Mutations in a minibinder against a DUF4432 family protein

The target was a DUF4432 family protein from Chloroflexota, possibly just one domain of it.

Target sequence: MTPFFNQTWDKAALLSRVGRIDQLAGIRLVEALEGKARGCRLLDVWTGSGLRFQVNADRALDLTFCEFQGIPVAWYSPAGEVHPSFYEPEGFGWLRSFTGGLLTTCGLDQFGVPSEDESQSFGLHGRISNTPADSLSQRSYWDGETYRLEISAVIRQAALFRENLVLRRKITTSLGASRIQIEDTVTNEGFEATPHMILYHFNLGFPLVSEYSRLQLNTQETLPRDEEALRGLAEWDRFQPPTPGYREQVFIHRPIPDPSGKATVAFHNPRLGLCVRWQYSTASLPYLMEWKMMGMGAYVVGVEPANCNGLGGRATTRMKGELPILQPGESRTYQIDFEVMPTKEGMEAAHEPDGD

Starting binder, 84 residues: GDDDFQRLYKIAKEMYEKFKKEADEDDPDDREVLQLFEELLESLEDASDDMSDDEKEKLYAEMKDALFVIVRKIQKIRRRKRKS

Modelled complex:
Amino acid sequence: MTPFFNQTWDKAALLSRVGRIDQLAGIRLVEALEGKARGCRLLDVWTGSGLRFQVNADRALDLTFCEFQGIPVAWYSPAGEVHPSFYEPEGFGWLRSFTGGLLTTCGLDQFGVPSEDESQSFGLHGRISNTPADSLSQRSYWDGETYRLEISAVIRQAALFRENLVLRRKITTSLGASRIQIEDTVTNEGFEATPHMILYHFNLGFPLVSEYSRLQLNTQETLPRDEEALRGLAEWDRFQPPTPGYREQVFIHRPIPDPSGKATVAFHNPRLGLCVRWQYSTASLPYLMEWKMMGMGAYVVGVEPANCNGLGGRATTRMKGELPILQPGESRTYQIDFEVMPTKEGMEAAHEPDGD
Amino acid sequence: GDDDFQRLYKIAKEMYEKFKKEADEDDPDDREVLQLFEELLESLEDASDDMSDDEKEKLYAEMKDALFVIVRKIQKIRRRKRKS
Repeated sequence: MTPFFNQTWDKAALLSRVGRIDQLAGIRLVEALEGKARGCRLLDVWTGSGLRFQVNADRALDLTFCEFQGIPVAWYSPAGEVHPSFYEPEGFGWLRSFTGGLLTTCGLDQFGVPSEDESQSFGLHGRISNTPADSLSQRSYWDGETYRLEISAVIRQAALFRENLVLRRKITTSLGASRIQIEDTVTNEGFEATPHMILYHFNLGFPLVSEYSRLQLNTQETLPRDEEALRGLAEWDRFQPPTPGYREQVFIHRPIPDPSGKATVAFHNPRLGLCVRWQYSTASLPYLMEWKMMGMGAYVVGVEPANCNGLGGRATTRMKGELPILQPGESRTYQIDFEVMPTKEGMEAAHEPDGD
Repeated sequence: GDDDFQRLYKIAKEMYEKFKKEADEDDPDDREVLQLFEELLESLEDASDDMSDDEKEKLYAEMKDALFVIVRKIQKIRRRKRKS
């Protein structure tokens, strides 16, 4: 039985009402034809709940466009969608191809500020978000009474005589769902011990982001990245209208897991009546970075689970003794559940104990 | 150096004034936070030029830690008031 438009339906009942089930939910592969996006393979996904999102197969199978019932959820930078052939890897060149979108993956062996490590230069947030996927697969199928939608691919970050890191990503949802499930496995397919840093840069925009919005999580510790964030440390979970001359504030959270080992993070706008929620294991992603950017023309909240406290870049993280290393053949798995829901339901699901 | 203390003082003062605007003087938790800010600001004003670099570094770290304690208390008050 599938919940859909305030009713529950069996498979036969739904199939009798449509000529094709993709009238209600499906995946469509397209190619961008114009501007810097040209050549990007994009997968449009609609679930029938009002959730629509887009996956860029040429950008690490990241999520770009996202809306719920016509309401934008994701933030888009002024750069827009950019094909990897325009990527400038040095220093802060990454920003010229930073689309934003619902999710930009930073990694796989560097995130954070540009870094010099092991006689190599590493640009802002690493290379993975500008890496095209191989072995792209899409499946839409009935699993009993559930119509499942799946996208999967392999994203290899490799260079001769250097890293050989492979991200295997699977993105799943279903007919009637307002959720996106991401399952990632990163494997060192090289023969040398290799640093591994990953940060899931989720980007929320207007109208979900507003001065009425709140970020909710149970955190054991929240540290400012710098003095500017220190100025706003007491207000990390509160927001403001777009502000001239605003300087970004970045906060480093340590979420407290529930008894099953999972963090729950929610962002809601009570005036809009909409909430988004993340659930994931703190064992694999012990840090949550928050990017509070209340600027004119750059009005966004980043919600960024990460495997290490790595915003200072690879060399600094190594020097602190905190740099994760994958041995040859070793894998790490990351699972993130993202859901869009009415504020009332989202607030109840994201309940956090006071001062425990 | 001394510029570090002055920057921290300015930041703490701004945070104090912002909290003071929302504070309820009849709430004992709010009064505690106000008092802690006032003690912190006084300590930052009293920092001595005669201190060694090691002493200054240690004192600066202690003052930042005190500010973090104050912020945690503010967050706890806000959670409590949100439930009422």

The site centered on a helix bearing Glu227, Leu230 and Arg231, between a strand and a loop running from Leu233 to Arg238. Nearby lay the acidic end of the target chain, with Asp354 and Asp356. The binder approached with its first and third helices.

Every structure here, and every gain or loss in affinity, was computed rather than measured. Each mutant was made from, and compared with, the best design so far, called the baseline.

1. Q75R was expected to enhance affinity greatly. On the binder's third helix, Gln75 had hydrogen-bonded to the backbone of target Ala234. Arginine kept that bond, lay against Trp236 and formed salt bridges with Asp237 and Asp356, while binder Arg79 also paired with Asp356. A long, positive side chain evidently suited this acidic corner, and the mutant became the baseline.

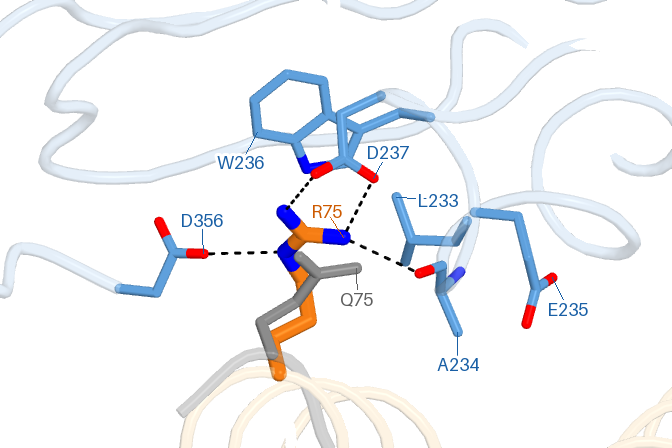
Q75R beside target Ala234, Trp236, Asp237 and Asp356, with the old side chain gray, the new one orange and target residues blue, as in all the close-ups. These views use one predicted model apiece and draw its polar contacts as dashes; only those that persist from model to model count as bonds in the text.

2. With Y60L/V71Q, predicted affinity was much lower. Binder Tyr60 had hydrogen-bonded to target Glu227, which leucine could not do. Gln71 kept valine's contacts with target Leu233 and Ala234 and added backbone hydrogen bonds, but binder Ile11 and Phe68 both lost touch with Leu230. The new polar contacts apparently failed to repay these losses, though either mutation could have been responsible.

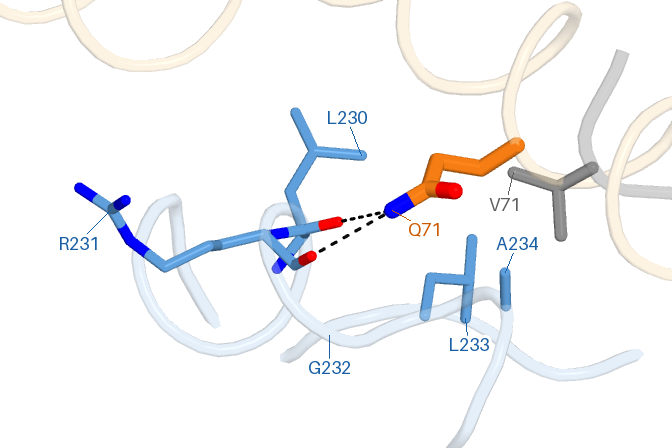
V71Q near target Leu230, Arg231, Leu233 and Ala234.

3. V71A/R79Q was expected to reduce affinity. Binder Ala71 still touched target Leu233 and Ala234, while position 79 traded its salt bridge with Asp356 for a hydrogen bond to Asp354. A neutral amide may have been a poorer partner for this acidic tail, but the pair alone could not establish that.

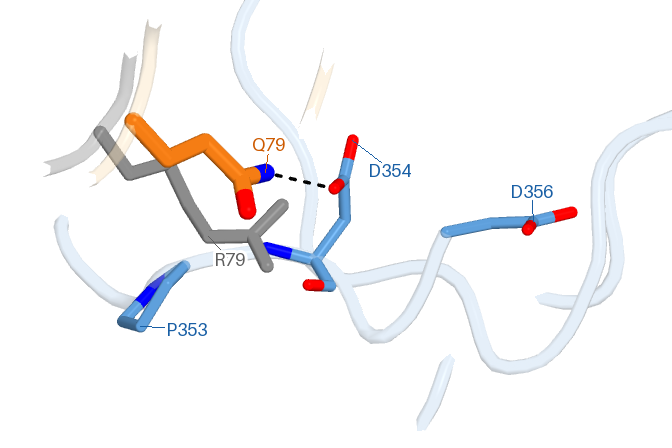
R79Q near target Pro353, Asp354 and Asp356.

4. Predicted affinity was also lower for V71T/R75K. Binder Thr71 made the same contacts as valine. Lys75 still reached target Trp236 and Asp237 but lost the Ala234 hydrogen bond and the Asp356 salt bridge. Arginine's branched tip can engage more partners than lysine's amine, a plausible explanation, although putting a hydroxyl beside target Leu233 may also have hurt.

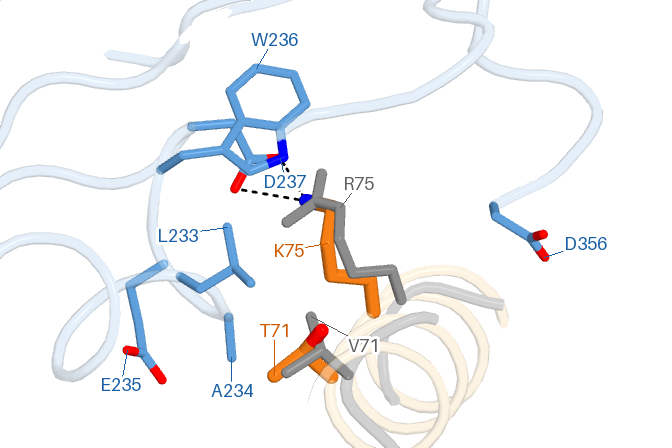
V71T/R75K beside target Leu233, Ala234, Trp236, Asp237 and Asp356.

5. I11V/M15L, on the binder's first helix, was expected to reduce affinity sharply. Ile11 had rested against target Glu227, Leu230 and Arg231, and the shorter valine no longer reached Glu227. Leu15 pressed against Arg231, which methionine had only grazed. Farther away, binder Arg79 lost its salt bridge with target Asp356.

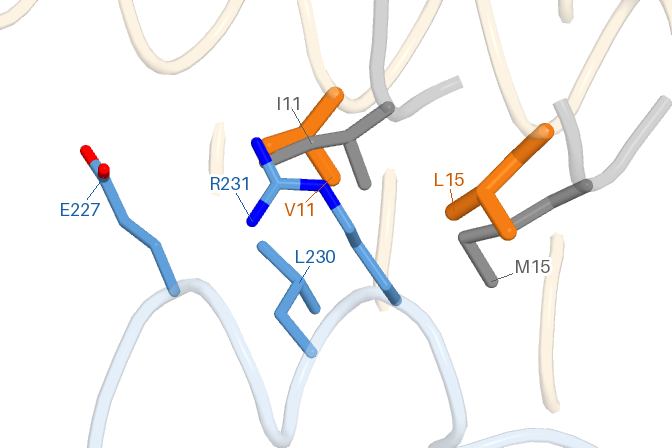
I11V/M15L facing target Glu227, Leu230 and Arg231.

6. For I11L/E14D, predicted affinity was far lower. Binder Ile11 had sat against the target helix, and Glu14 had formed a salt bridge with target Arg231. The mutant could not be placed reliably on the target, so its contacts were unknown. Both mutations preserved chemical character, suggesting that shape or reach mattered at one or both positions.

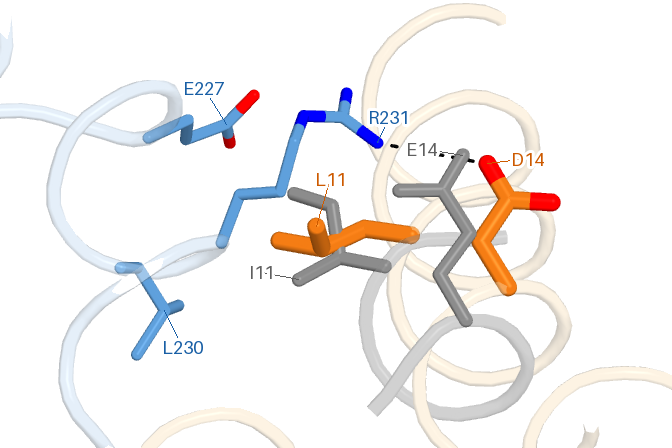
I11L/E14D with target Glu227, Leu230 and Arg231.

7. I11V alone was expected to reduce affinity. Valine again kept target Leu230 and Arg231 but lost Glu227, so isoleucine's extra carbon seemed useful for spanning the helix surface. The drop was smaller than with I11V/M15L, implying that M15L had added to that penalty.

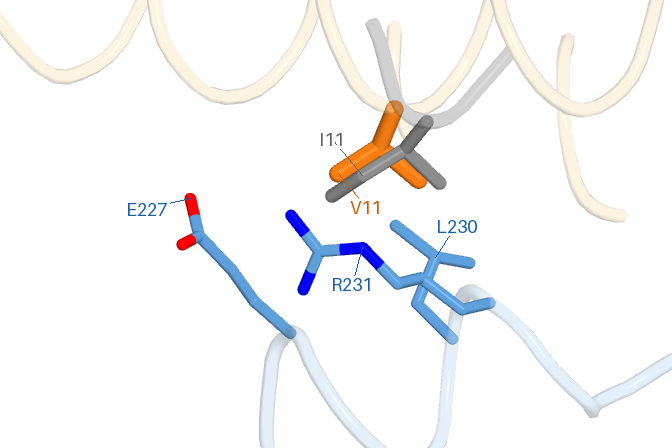
I11V opposite target Glu227, Leu230 and Arg231.

8. V71A alone gave higher predicted affinity and became the baseline. Alanine touched target Leu233 and Ala234 just as valine had, and a few contacts elsewhere disappeared, including the salt bridge from binder Arg79 to target Asp356. The contacts therefore did not explain the gain; perhaps alanine fitted the close approach better, or favored the helix. The result also implicated R79Q in the earlier loss with V71A/R79Q.

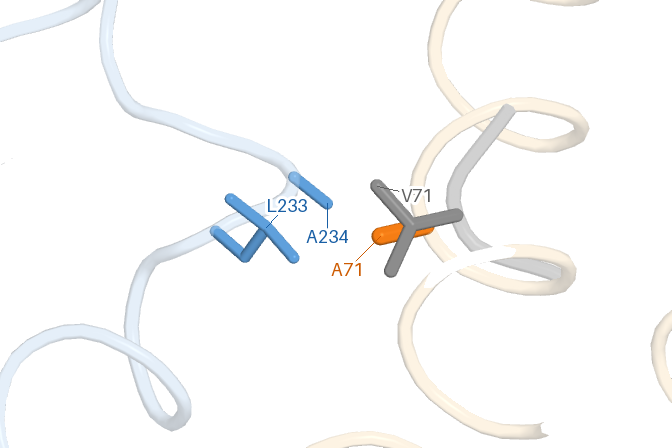
V71A against target Leu233 and Ala234.

9. F68T/R82Q was expected to enhance affinity, and both mutations were carried forward. Binder Phe68 had touched target Leu223, Pro224, Leu230 and Leu233, whereas threonine touched only Leu233. Gln82 removed a positive charge near target Arg238, and binder Arg72, Arg75 and Arg79 gained polar contacts with Asp356 or Ala234. Less repulsion or a better seating of the helix could have outweighed the lost hydrophobic contact, but neither mutation was tested alone.

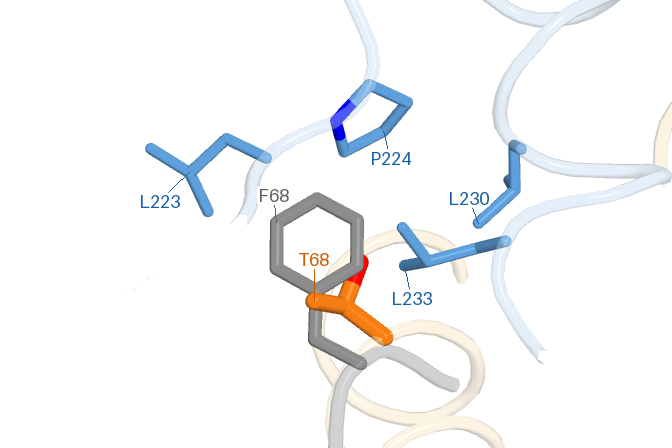
F68T near target Leu223, Pro224, Leu230 and Leu233.

10. A71I brought a much lower predicted affinity. Isoleucine touched the same target residues, Leu233 and Ala234, but along the binder helix Tyr60 lost Glu227, Thr68 lost Leu233 and Ile74 lost Ala234. The larger side chain probably held the helix away from the target, consistent with alanine's advantage over valine.

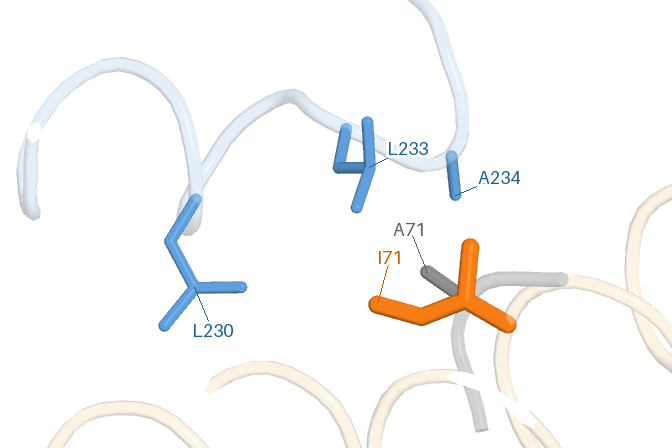
A71I beside target Leu230, Leu233 and Ala234.

11. R78E/R79E was expected to reduce affinity greatly. Binder Arg78 had bonded to the backbone of target Ala234 and paired with Glu235. Glu78 gained a salt bridge to target Arg238, but lost those interactions and faced the like charge of Glu235. Glu79 gave up arginine's backbone hydrogen bonds to target Gly355 and Asp356. Added negative charge seemed ill suited to this mostly acidic region.

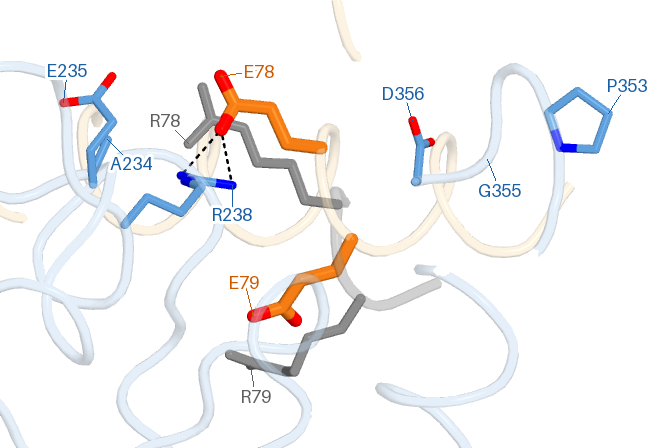
R78E/R79E among target Ala234, Glu235, Arg238, Gly355 and Asp356.

12. With I74L, predicted affinity was far lower. Binder Ile74 had rested on target Ala234, which leucine only brushed. Binder Thr68 and Ala71 also lost contact with Leu233 and Ala234, respectively, despite new polar contacts elsewhere. Because the two side chains are isomers, the position of the branch probably determined how well the helix settled against the loop.

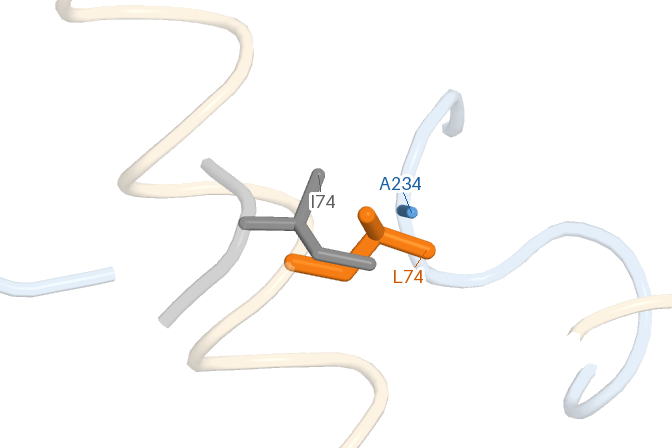
I74L next to target Ala234.

13. R78W was expected to reduce affinity. Tryptophan lay against target Arg238 and removed the repulsion there, but gave up both the Ala234 hydrogen bond and the Glu235 salt bridge. Those polar interactions appeared to be worth more than relief from the neighboring positive charge.

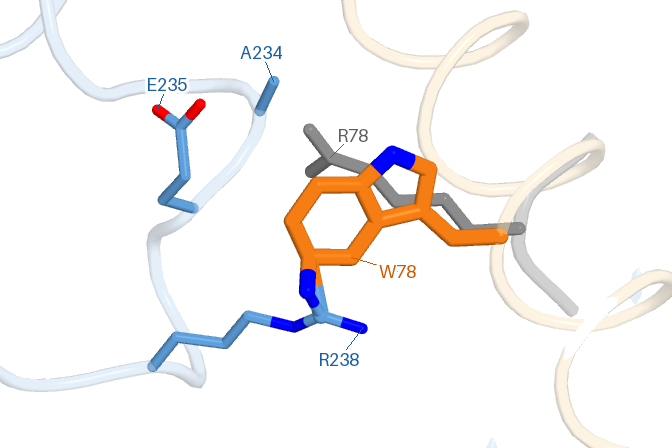
R78W near target Ala234, Glu235 and Arg238.

14. Predicted affinity was much lower for R75A. In this baseline, binder Arg75 had hydrogen-bonded to the backbones of target Ala234 and Asp356, leaned on Trp236 and paired with Asp237. Alanine kept only a nonpolar contact with Ala234. Together with Q75R, this suggested that arginine here anchored the binder to both loop and tail.

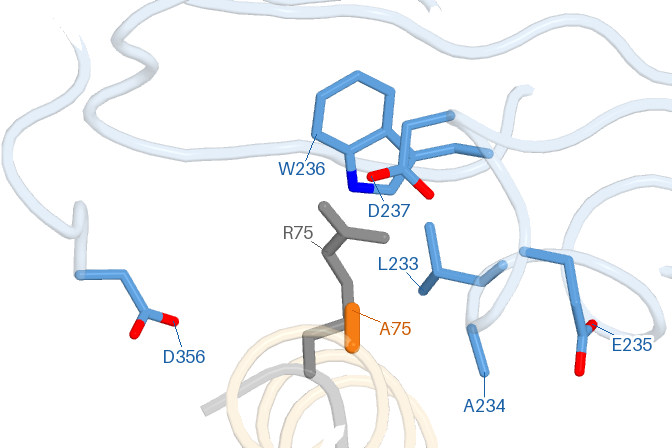
R75A facing target Ala234, Trp236, Asp237 and Asp356.

15. R7Y/I11W was expected to reduce affinity severely. Binder Arg7 had formed a salt bridge with target Glu227, while tyrosine found no lasting partner. Trp11 touched Glu227 and Arg231, as isoleucine had in this baseline, so its bulk brought no new partners. The lost charge pair, an awkward fit of the ring, or both could have explained the drop.

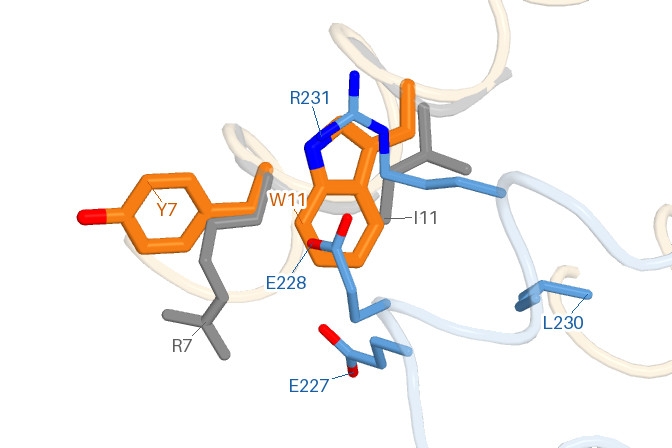
R7Y/I11W along target Glu227, Glu228, Leu230 and Arg231.

16. K18R/K64F gave higher predicted affinity, and both mutations were kept. Binder Arg18 retained lysine's salt bridge with target Glu235 and added a hydrogen bond to the backbone of Arg231. Lys64 had only skimmed target Leu230, whereas phenylalanine spread across Pro224, Asp226, Glu227 and Leu230, partly covering the surface once touched by binder Phe68. Both changes looked favorable, and their contributions could not be separated.

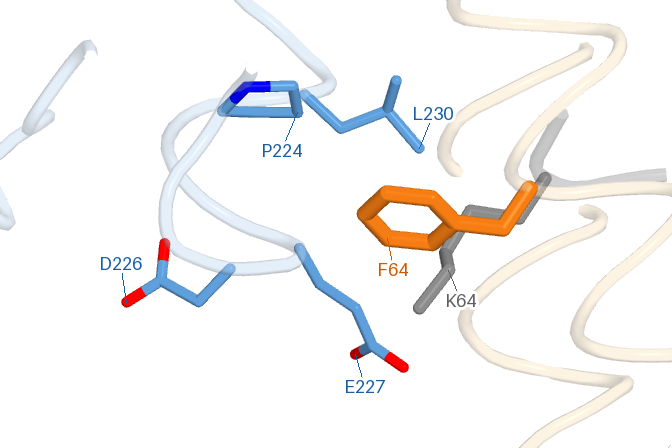
K64F against target Pro224, Asp226, Glu227 and Leu230.

That last mutant was the best design overall, carrying K18R/K64F/F68T/V71A/Q75R/R82Q. Its interface was modelled with confidence, and its predicted affinity was far higher than that of the starting binder.

Final sequence: GDDDFQRLYKIAKEMYERFKKEADEDDPDDREVLQLFEELLESLEDASDDMSDDEKEKLYAEMFDALTVIARKIRKIRRRKQKS

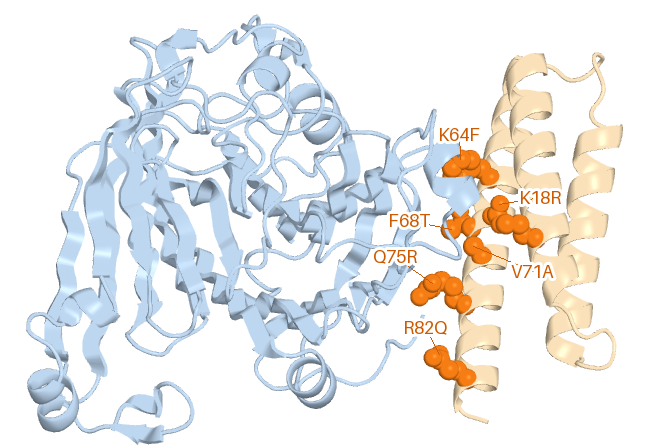
The final complex, with the target pale blue, the binder pale orange and the side chains that differ from the start shown as orange spheres.

So what did this target want? At the center, the predictions favored a close nonpolar fit: binder Ile11 against the target helix, and a small Ala71 with Ile74 against the loop at target Leu233 and Ala234. They disfavored extra bulk at 71, valine at 11 and leucine at 74. Binder Phe64 over target Pro224 and Leu230 was favored too, as were Arg18, Thr68 and Gln82, though each only as part of a pair.

Around that center, the predictions favored long side chains matched to the target's charges. Binder Arg75 had the clearest support, reaching target Trp236, Asp237 and the loop backbone, followed by Arg78 at Glu235 and Arg79 at the acidic tail. Binder Arg7 and Tyr60 at target Glu227, and binder Glu14 at target Arg231, seemed worth keeping, on the weaker evidence of double mutants. Above all, the predictions argued against shortening, neutralizing or reversing the charge of the arginines that faced the target's acidic loop and tail.